The target is a bacterial HicB-like antitoxin domain-containing protein.

Target sequence: MSEVKRIARIAAPWPFDAYAHIISRIADEDGGGYLITFPDLPGCMADGQTEAEAVENGRDAFAATVSALTDMGRDIPSPTFVPDDMTAFEASGKFLTRVPKSIHARLSTRAKAEDVSLNTLVLTFIAEGLSRREKHV

Starting minibinder: SLEALAEELARRLGAPVIIYVVEDGSDEPSLVVRVGLYEIQVKPSWPLDESLRTVLEVLFVVQ

The two are predicted to dock like this:
Amino acid sequence: MSEVKRIARIAAPWPFDAYAHIISRIADEDGGGYLITFPDLPGCMADGQTEAEAVENGRDAFAATVSALTDMGRDIPSPTFVPDDMTAFEASGKFLTRVPKSIHARLSTRAKAEDVSLNTLVLTFIAEGLSRREKHV
Amino acid sequence: SLEALAEELARRLGAPVIIYVVEDGSDEPSLVVRVGLYEIQVKPSWPLDESLRTVLEVLFVVQ
Repeated sequence: MSEVKRIARIAAPWPFDAYAHIISRIADEDGGGYLITFPDLPGCMADGQTEAEAVENGRDAFAATVSALTDMGRDIPSPTFVPDDMTAFEASGKFLTRVPKSIHARLSTRAKAEDVSLNTLVLTFIAEGLSRREKHV
Repeated sequence: SLEALAEELARRLGAPVIIYVVEDGSDEPSLVVRVGLYEIQVKPSWPLDESLRTVLEVLFVVQ
């Protein structure tokens, strides 16, 4: 069965920018270009020859999907998706901190006494401190 | 023409197809092809074969 249905555009309850969208390269053997998908709207998609075009077409697909879902009487999924790397806290393994001069001196002295690098000693204390406090929760 | 597109897609996919024409008062409405769980955009300016190819290619990629 096939149908063409004309409907008025219905404003989304949340804006396009609130929804995560994923741009993926389409392999050349599959026609090439870029696909945009929406984790919270699992069926909403568009493509483009460039990433920018895929995003613009995705705006239209989003608006049309919201309108179609509303016409069908379905709830519009709220934008709750968080990428996997954000759920693991975005950590580079690097940060800068400033310690009091007295603490820095004590760390340096102890590192020499234990025959380890300052960096190694600090990593050990951080790991021990986290472990100790996790046990006291 | 949109009816022909919907019919050809339904025939090729063996599944119900709805094309939503979403109008906002502009000259260029947004078109979305709904097949199963998917809503795939096509352009009203595209010839039938381009729209067919796009929908089929996107469905192949996502499956």

Every structure and every effect on binding described here is a computer prediction, not a measurement.

Problem: The starting design is the first parent. Its E23, on the first strand, pairs backbones with target I7 and R9 and forms a salt bridge with target R6. Is E to K at position 23 worth pursuing?

Solution: No, it is predicted to bind far worse, and the parent stays. The variant has no reliable bound structure. A likely reason is that lysine replaces attraction to target R6 with repulsion, in a stretch that also carries target R9.

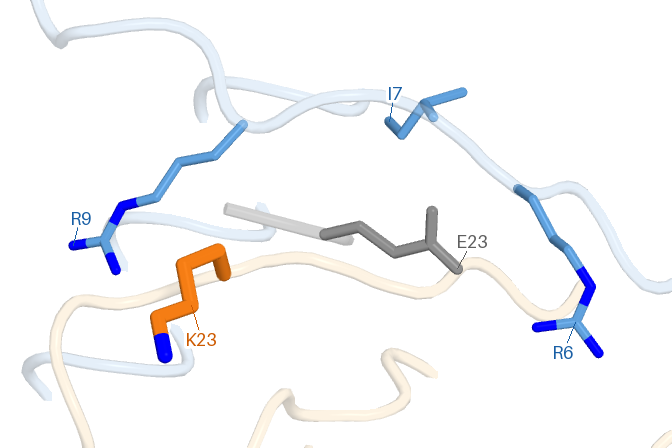
E to K at position 23, laid onto the parent's pose, with the old side chain gray, the new one orange and target R6, I7 and R9 blue. Each close-up shows one of several predicted models, with close polar atoms joined by dashes; the text counts only contacts that most of the models share.

Problem: Binder E3, on the first helix, rests against target V4, while binder E23 bridges to target R6. E to M at position 3 with E to D at position 23: good idea or bad idea?

Solution: Bad idea; predicted binding drops sharply, and neither mutation is kept. The binder cannot be placed with confidence. Aspartate keeps the charge but may be too short to reach target R6, although the methionine could also be responsible.

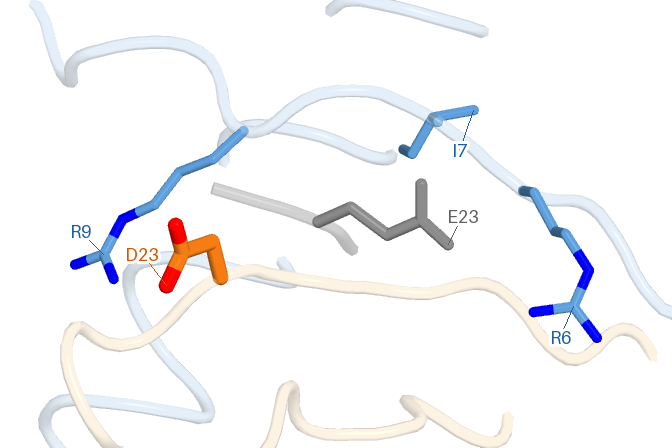
E to D at position 23, laid onto the parent's pose, beside target R6, I7 and R9.

Problem: Binder I19, on the first strand, makes backbone hydrogen bonds with target E3 and K5. If the parent acquires I to P at position 19, which way does binding move?

Solution: Steeply downward, by the prediction, so the parent stands. No convincing complex emerges. Proline lacks a backbone NH and fits poorly in a regular strand, so it probably breaks the pairing between the two chains.

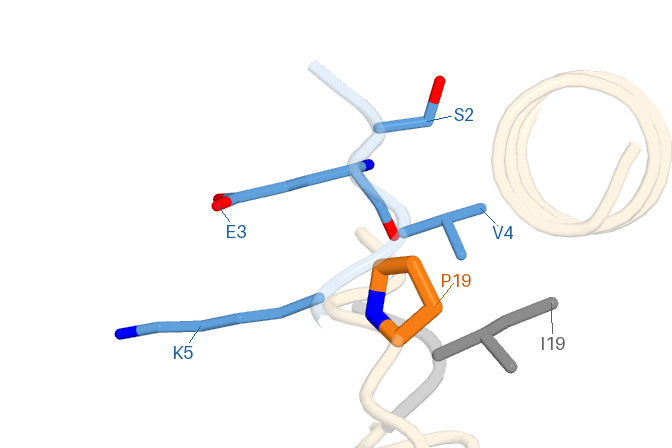
I to P at position 19, laid onto the parent's pose, beside target S2, E3, V4 and K5.

Problem: Binder T54, on the second helix, only grazes target D47. Does T to R at position 54 favor or disfavor binding?

Solution: It strongly favors predicted binding, and this variant becomes the parent. R54 forms a salt bridge with target D47, suggesting that a long, positive side chain reaches an acid that threonine cannot use. Elsewhere, binder S30, E39 and Q41 gain packing against target D60, T65 and A46 respectively, while binder E23 loses its bridge to target R6.

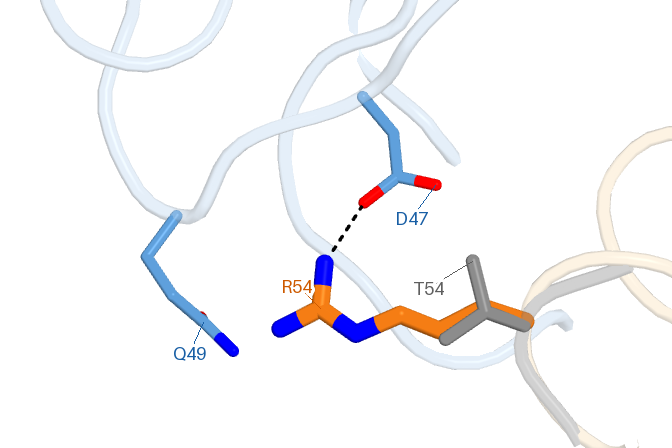
T to R at position 54, with target D47 and Q49.

Problem: Binder V17, on the first strand, pairs its backbone with target M1 and E3. What does V to N at position 17 do to the interaction?

Solution: It is predicted to loosen it greatly, so valine stays. The variant's placement is too uncertain to read contacts from. Valine favors strand geometry, whereas polar asparagine prefers turns and may fray this end of the pairing.

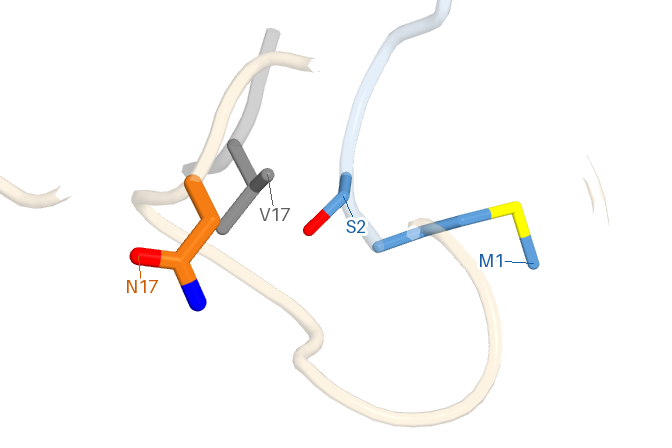
V to N at position 17, with target M1 and S2.

Problem: Binder E57, on the second helix, lightly brushes target D30 and G31. Can I order E to K at position 57 without worrying about losing binding?

Solution: Yes, binding is expected to improve, and this variant is the new parent. K57 lies against target G31, hydrogen bonds to the backbone of target G32 and forms a salt bridge with target D47. Binder R54 adds a bridge to target E53 and a hydrogen bond to the backbone of target D47, while binder V61 leaves target D30. The charge reversal probably helps because this face of the target is acidic.

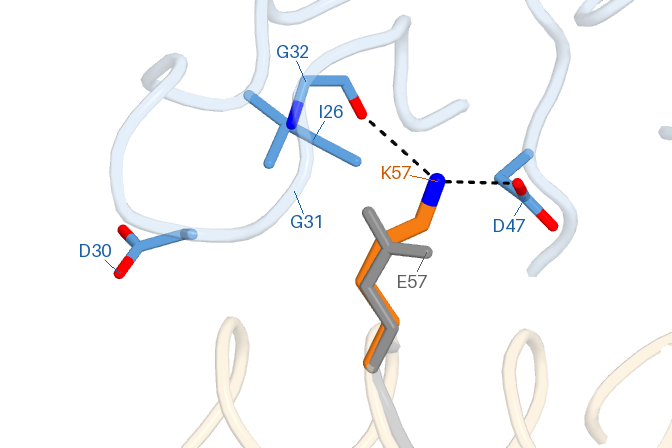
E to K at position 57, with the old binder laid onto the new pose, near target I26, D30, G31, G32 and D47.

Problem: Binder V58, on the second helix, nestles against target L35, M45 and D47. Is V to E at position 58 worth pursuing?

Solution: No, computed binding is far worse, and the mutation is dropped. There is no trustworthy pose, but glutamate would plausibly bury a charge against two hydrophobic side chains while repelling target D47.

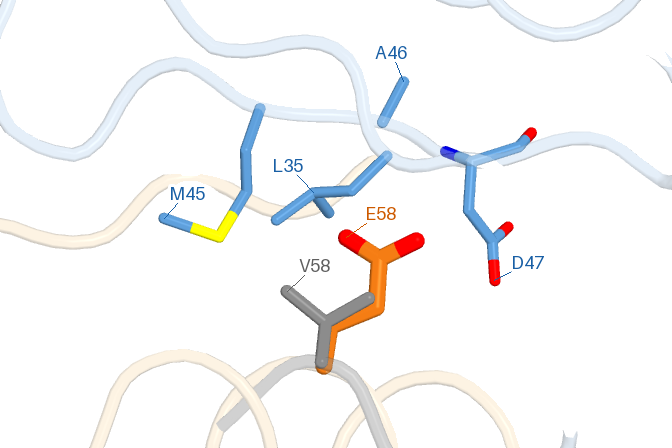
V to E at position 58, with target L35, M45, A46 and D47.

Problem: Binder L31, on the second strand, scarcely meets target A64. Binder E39, on the third, pairs backbones with target G43 and M45 and leans on target G43 and T65. Is L to V at position 31 with E to L at position 39 a good idea or a bad one?

Solution: A good one: predicted affinity rises, and both mutations enter the parent. V31 remains marginal, while L39 keeps the backbone bonds and the contact with target T65. Binder I18 gains packing with target K5 and binder S30 with target A64, though binder R54 loses its bond to the backbone of target D47. Leucine may suit this uncharged spot better than glutamate, but neither mutation can be credited alone.

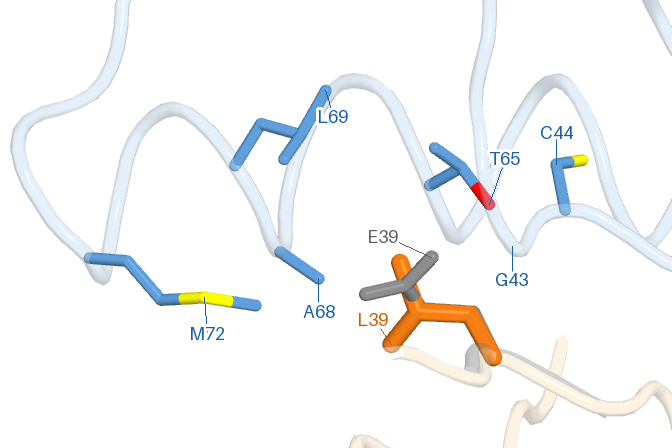
E to L at position 39, with target G43, C44, T65, A68, L69 and M72.

Problem: Binder F60, on the second helix, makes only glancing contact with target D30. Supposing the parent takes F to R at position 60, where does binding go?

Solution: Probably nowhere; the prediction stays flat and the parent is retained. R60 hydrogen bonds to the backbone of target D30, binder K57 and V61 settle against that same residue, and binder L37 meets target V116. The contacts do not explain why these additions bring no gain.

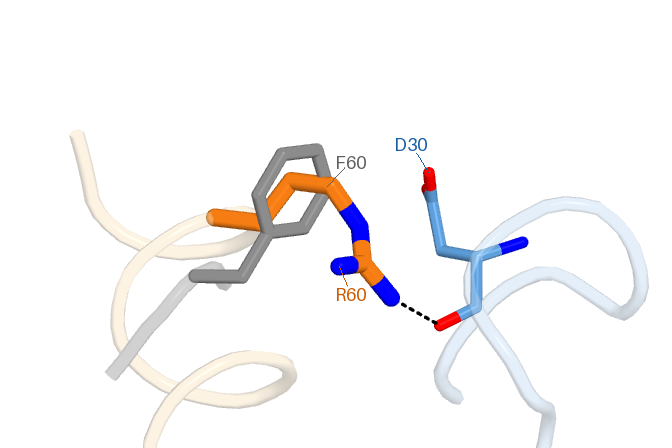
F to R at position 60, with target D30.

Problem: Binder Q41, on the third strand, pairs backbones with target M45 and touches target A46, N57 and A61. Comment on whether Q to N at position 41 favors or disfavors binding.

Solution: It is predicted to do neither, so glutamine stays. N41 keeps the backbone pairing and both alanine contacts, trading target N57 for a hydrogen bond to target D60. Binder K43 picks up a hydrogen bond to target N57, among other small shifts. The gains and losses appear to balance.

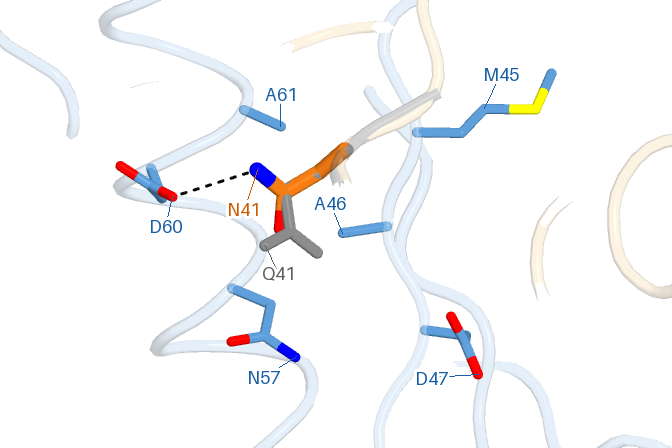
Q to N at position 41, with target M45, A46, D47, N57, D60 and A61.

Problem: Binder L37 sits in a loop, just within reach of target P42 and G43. Say what L to G at position 37 does to the interaction.

Solution: Nothing notable; the modelled interaction holds, and the parent is unchanged. G37 is equally peripheral. Binder I40 gains contact with target M45, and binder I18 loses target K5. The leucine side chain seems to contribute little.

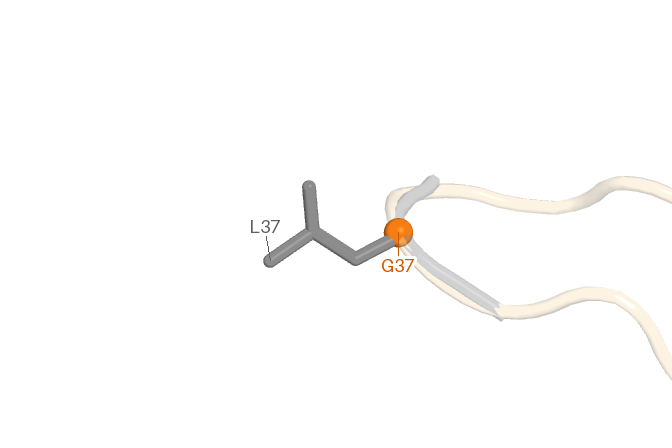
L to G at position 37, with no target residue close enough to be drawn.

Problem: Binder R54 forms salt bridges with target D47 and E53. Can I order R to M at position 54 without risking binding?

Solution: No, binding is expected to drop, so arginine stays. M54 still lies against target D47 but can form neither bridge. Binder V58 also loses target D47, while binder K57 gains target D30. Methionine is long but neutral, which suggests that charge matters here beyond reach alone.

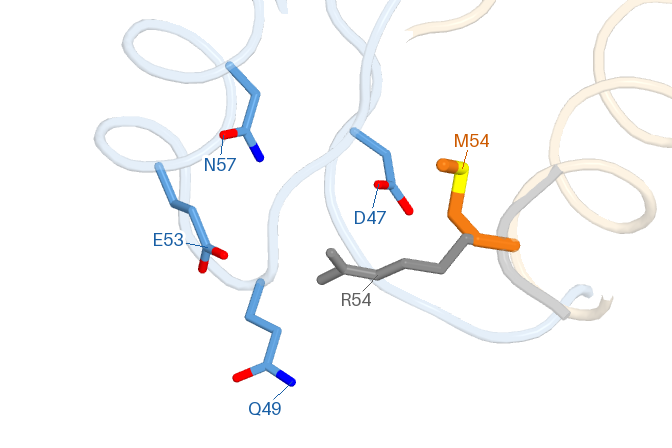
R to M at position 54, with target D47, Q49, E53 and N57.

Problem: Binder Y38, on the third strand, presses against target M45. Is Y to L at position 38 worth pursuing?

Solution: Not for binding, which is predicted to be unchanged; the parent stays. L38 only skims target G43 and M45, but binder I40 now packs against that methionine and may make up for the missing ring.

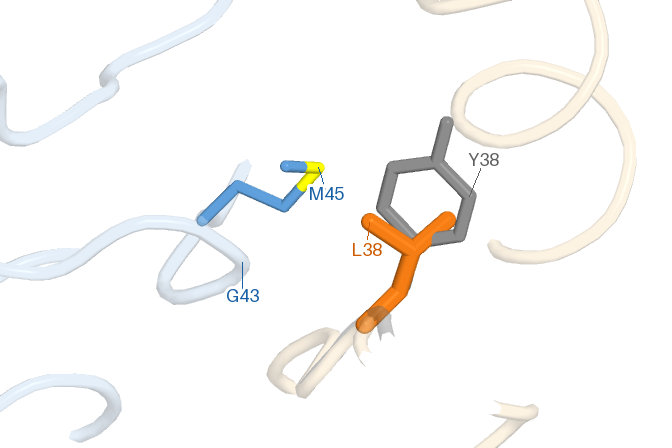
Y to L at position 38, with target G43 and M45.

Problem: Binder I19 holds target E3 and K5 through its backbone. I to V at position 19: good idea or bad idea?

Solution: Neither, really. Computed binding holds steady, and isoleucine is kept. V19 preserves the backbone bonds and adds contact with target V4. Unlike proline, valine offers the same backbone NH and strand preference as isoleucine, which is probably what this position needs.

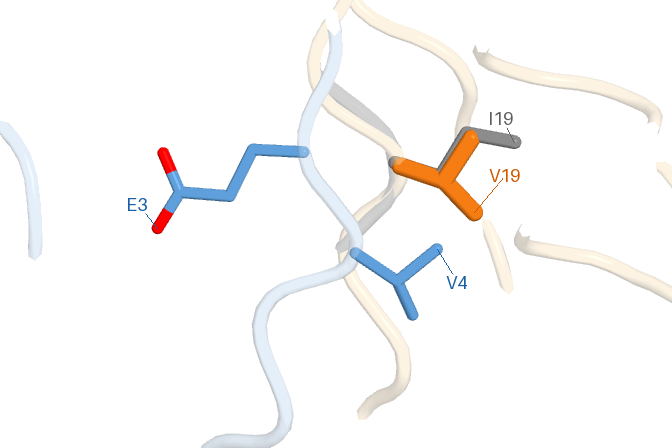
I to V at position 19, with target E3 and V4.

Problem: Binder L37 grazes target P42 and G43, and binder F60 grazes target D30. If the parent acquires both L to G at position 37 and F to R at position 60, which way does binding move?

Solution: Most likely neither way, according to the prediction, and the pair is not adopted. G37 remains at the fringe, R60 again bonds to the backbone of target D30, and a few other contacts shift. Two individually neutral mutations reveal no joint benefit.

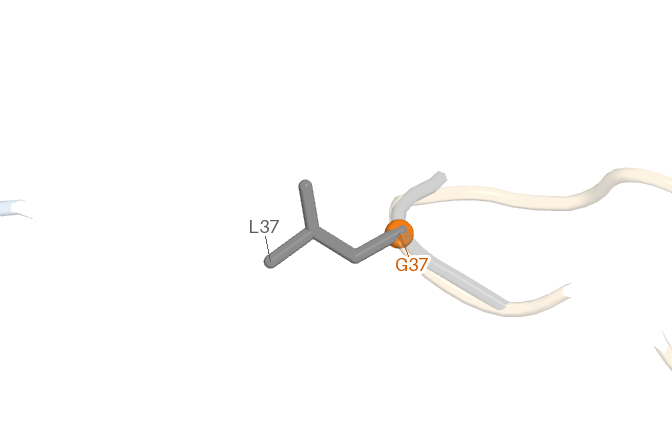
L to G at position 37 in the double variant, with no target residue near enough to be drawn.

Problem: Binder V21, on the first strand, pairs backbones with target K5 and I7 and rests on target R6. Binder K57 engages target G31, G32 and D47. Does V to R at position 21 with K to N at position 57 favor or disfavor binding?

Solution: It disfavors predicted binding, and the parent stands. R21 keeps the pairing and packing but puts a positive charge beside target R6. N57 loses lysine's contacts, including the salt bridge, and only brushes target D30. New packing by binder I40 and V61 apparently fails to compensate. Either mutation, or both, could cause the decline.

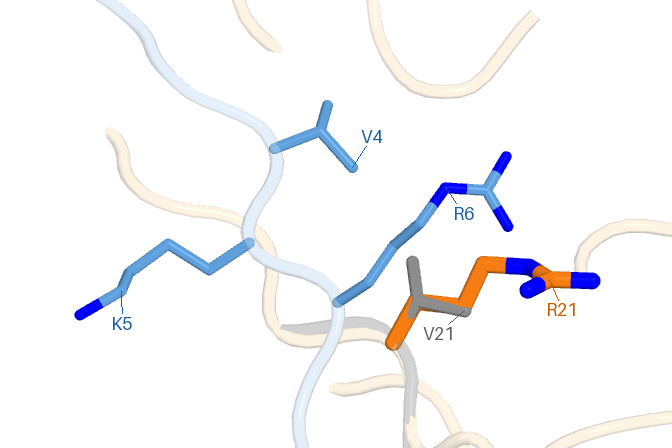
V to R at position 21, with target V4, K5 and R6.

Problem: Binder V21 lies against target R6, between its backbone partners, target K5 and I7. What does V to F at position 21 do to the interaction?

Solution: Nothing notable is predicted, so valine stays. F21 makes the same contacts, and binder I19 gains one with target V4. There seems to be room for bulk here, so any harm from arginine at this position more plausibly comes from charge.

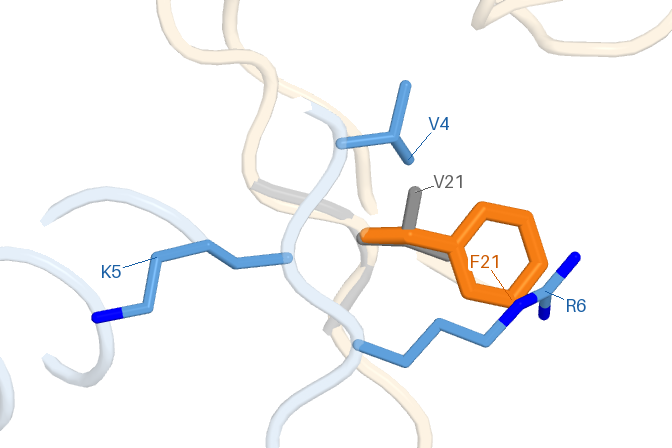
V to F at position 21, with target V4, K5 and R6.

Problem: Binder E23 pairs backbones with target I7 and R9, and binder D24, in the following loop, touches target R9 and forms a salt bridge with it. Can I order E to L at position 23 with D to Q at position 24 without losing binding?

Solution: Yes, binding is expected to hold steady, though the parent is kept. L23 preserves the backbone bonds, and Q24 still rests on target R9 without the bridge. Neither acid appears essential in this parent, where E23 already lacks its bridge to target R6. The earlier losses involving position 23 may reflect the different parent, or leucine suiting the site better than lysine or aspartate.

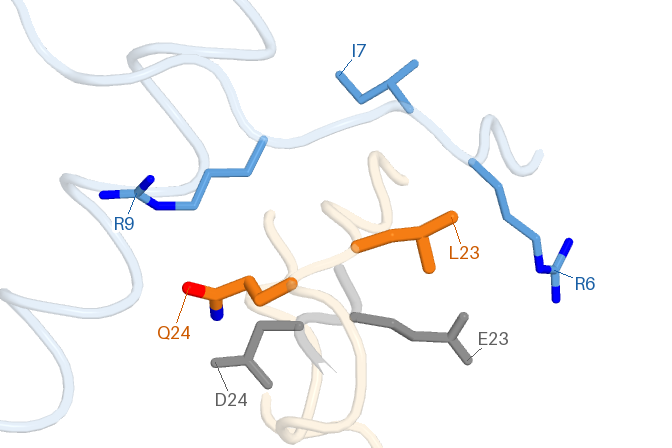
E to L at position 23 and D to Q at position 24, with target R6, I7 and R9.

The best design overall carries L to V at position 31, E to L at position 39, T to R at position 54 and E to K at position 57. It is predicted to bind far better than the start, with a confidently modelled interface.

Its sequence: SLEALAEELARRLGAPVIIYVVEDGSDEPSVVVRVGLYLIQVKPSWPLDESLRRVLKVLFVVQ

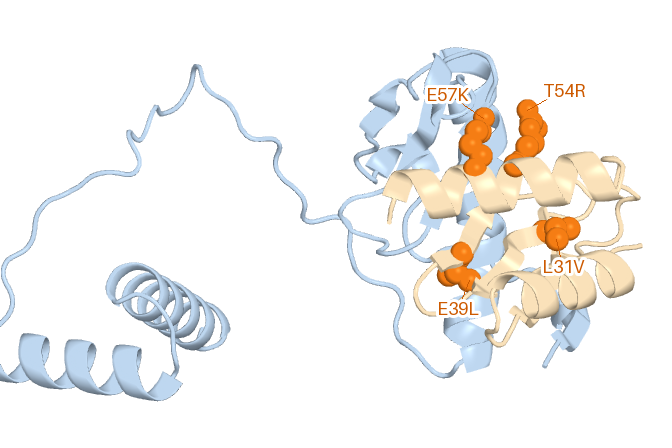
The whole final complex, with the target pale blue, the binder pale orange and the side chains that differ from the start as orange spheres.

The predictions favor a binder that pairs backbones with the target in two places: binder positions 17, 19, 21 and 23 along target M1 to R9, and binder positions 39 and 41 along target G43 to M45. Strand-friendly side chains suit the first stretch, with valine at 17, isoleucine or valine at 19, and valine or phenylalanine at 21. In the second, leucine at 39 is favored together with valine at 31, and either glutamine or asparagine serves at 41. Binder Y20 and V22 also pack against the target helix around A64 to M72, though no variant tests them.

On the binder's second helix, the predictions favor long, positive side chains at 54 and 57, facing the acidic patch around target D47, and a hydrophobic residue at 58 against target L35 and M45. Binder positions 24, 37, 38 and 60 tolerate the mutations tried. The choices to avoid are proline at 19, asparagine at 17, an acid at 57 or 58, loss of the charge at 54, and positive charge beside target R6, at binder position 23 and possibly 21.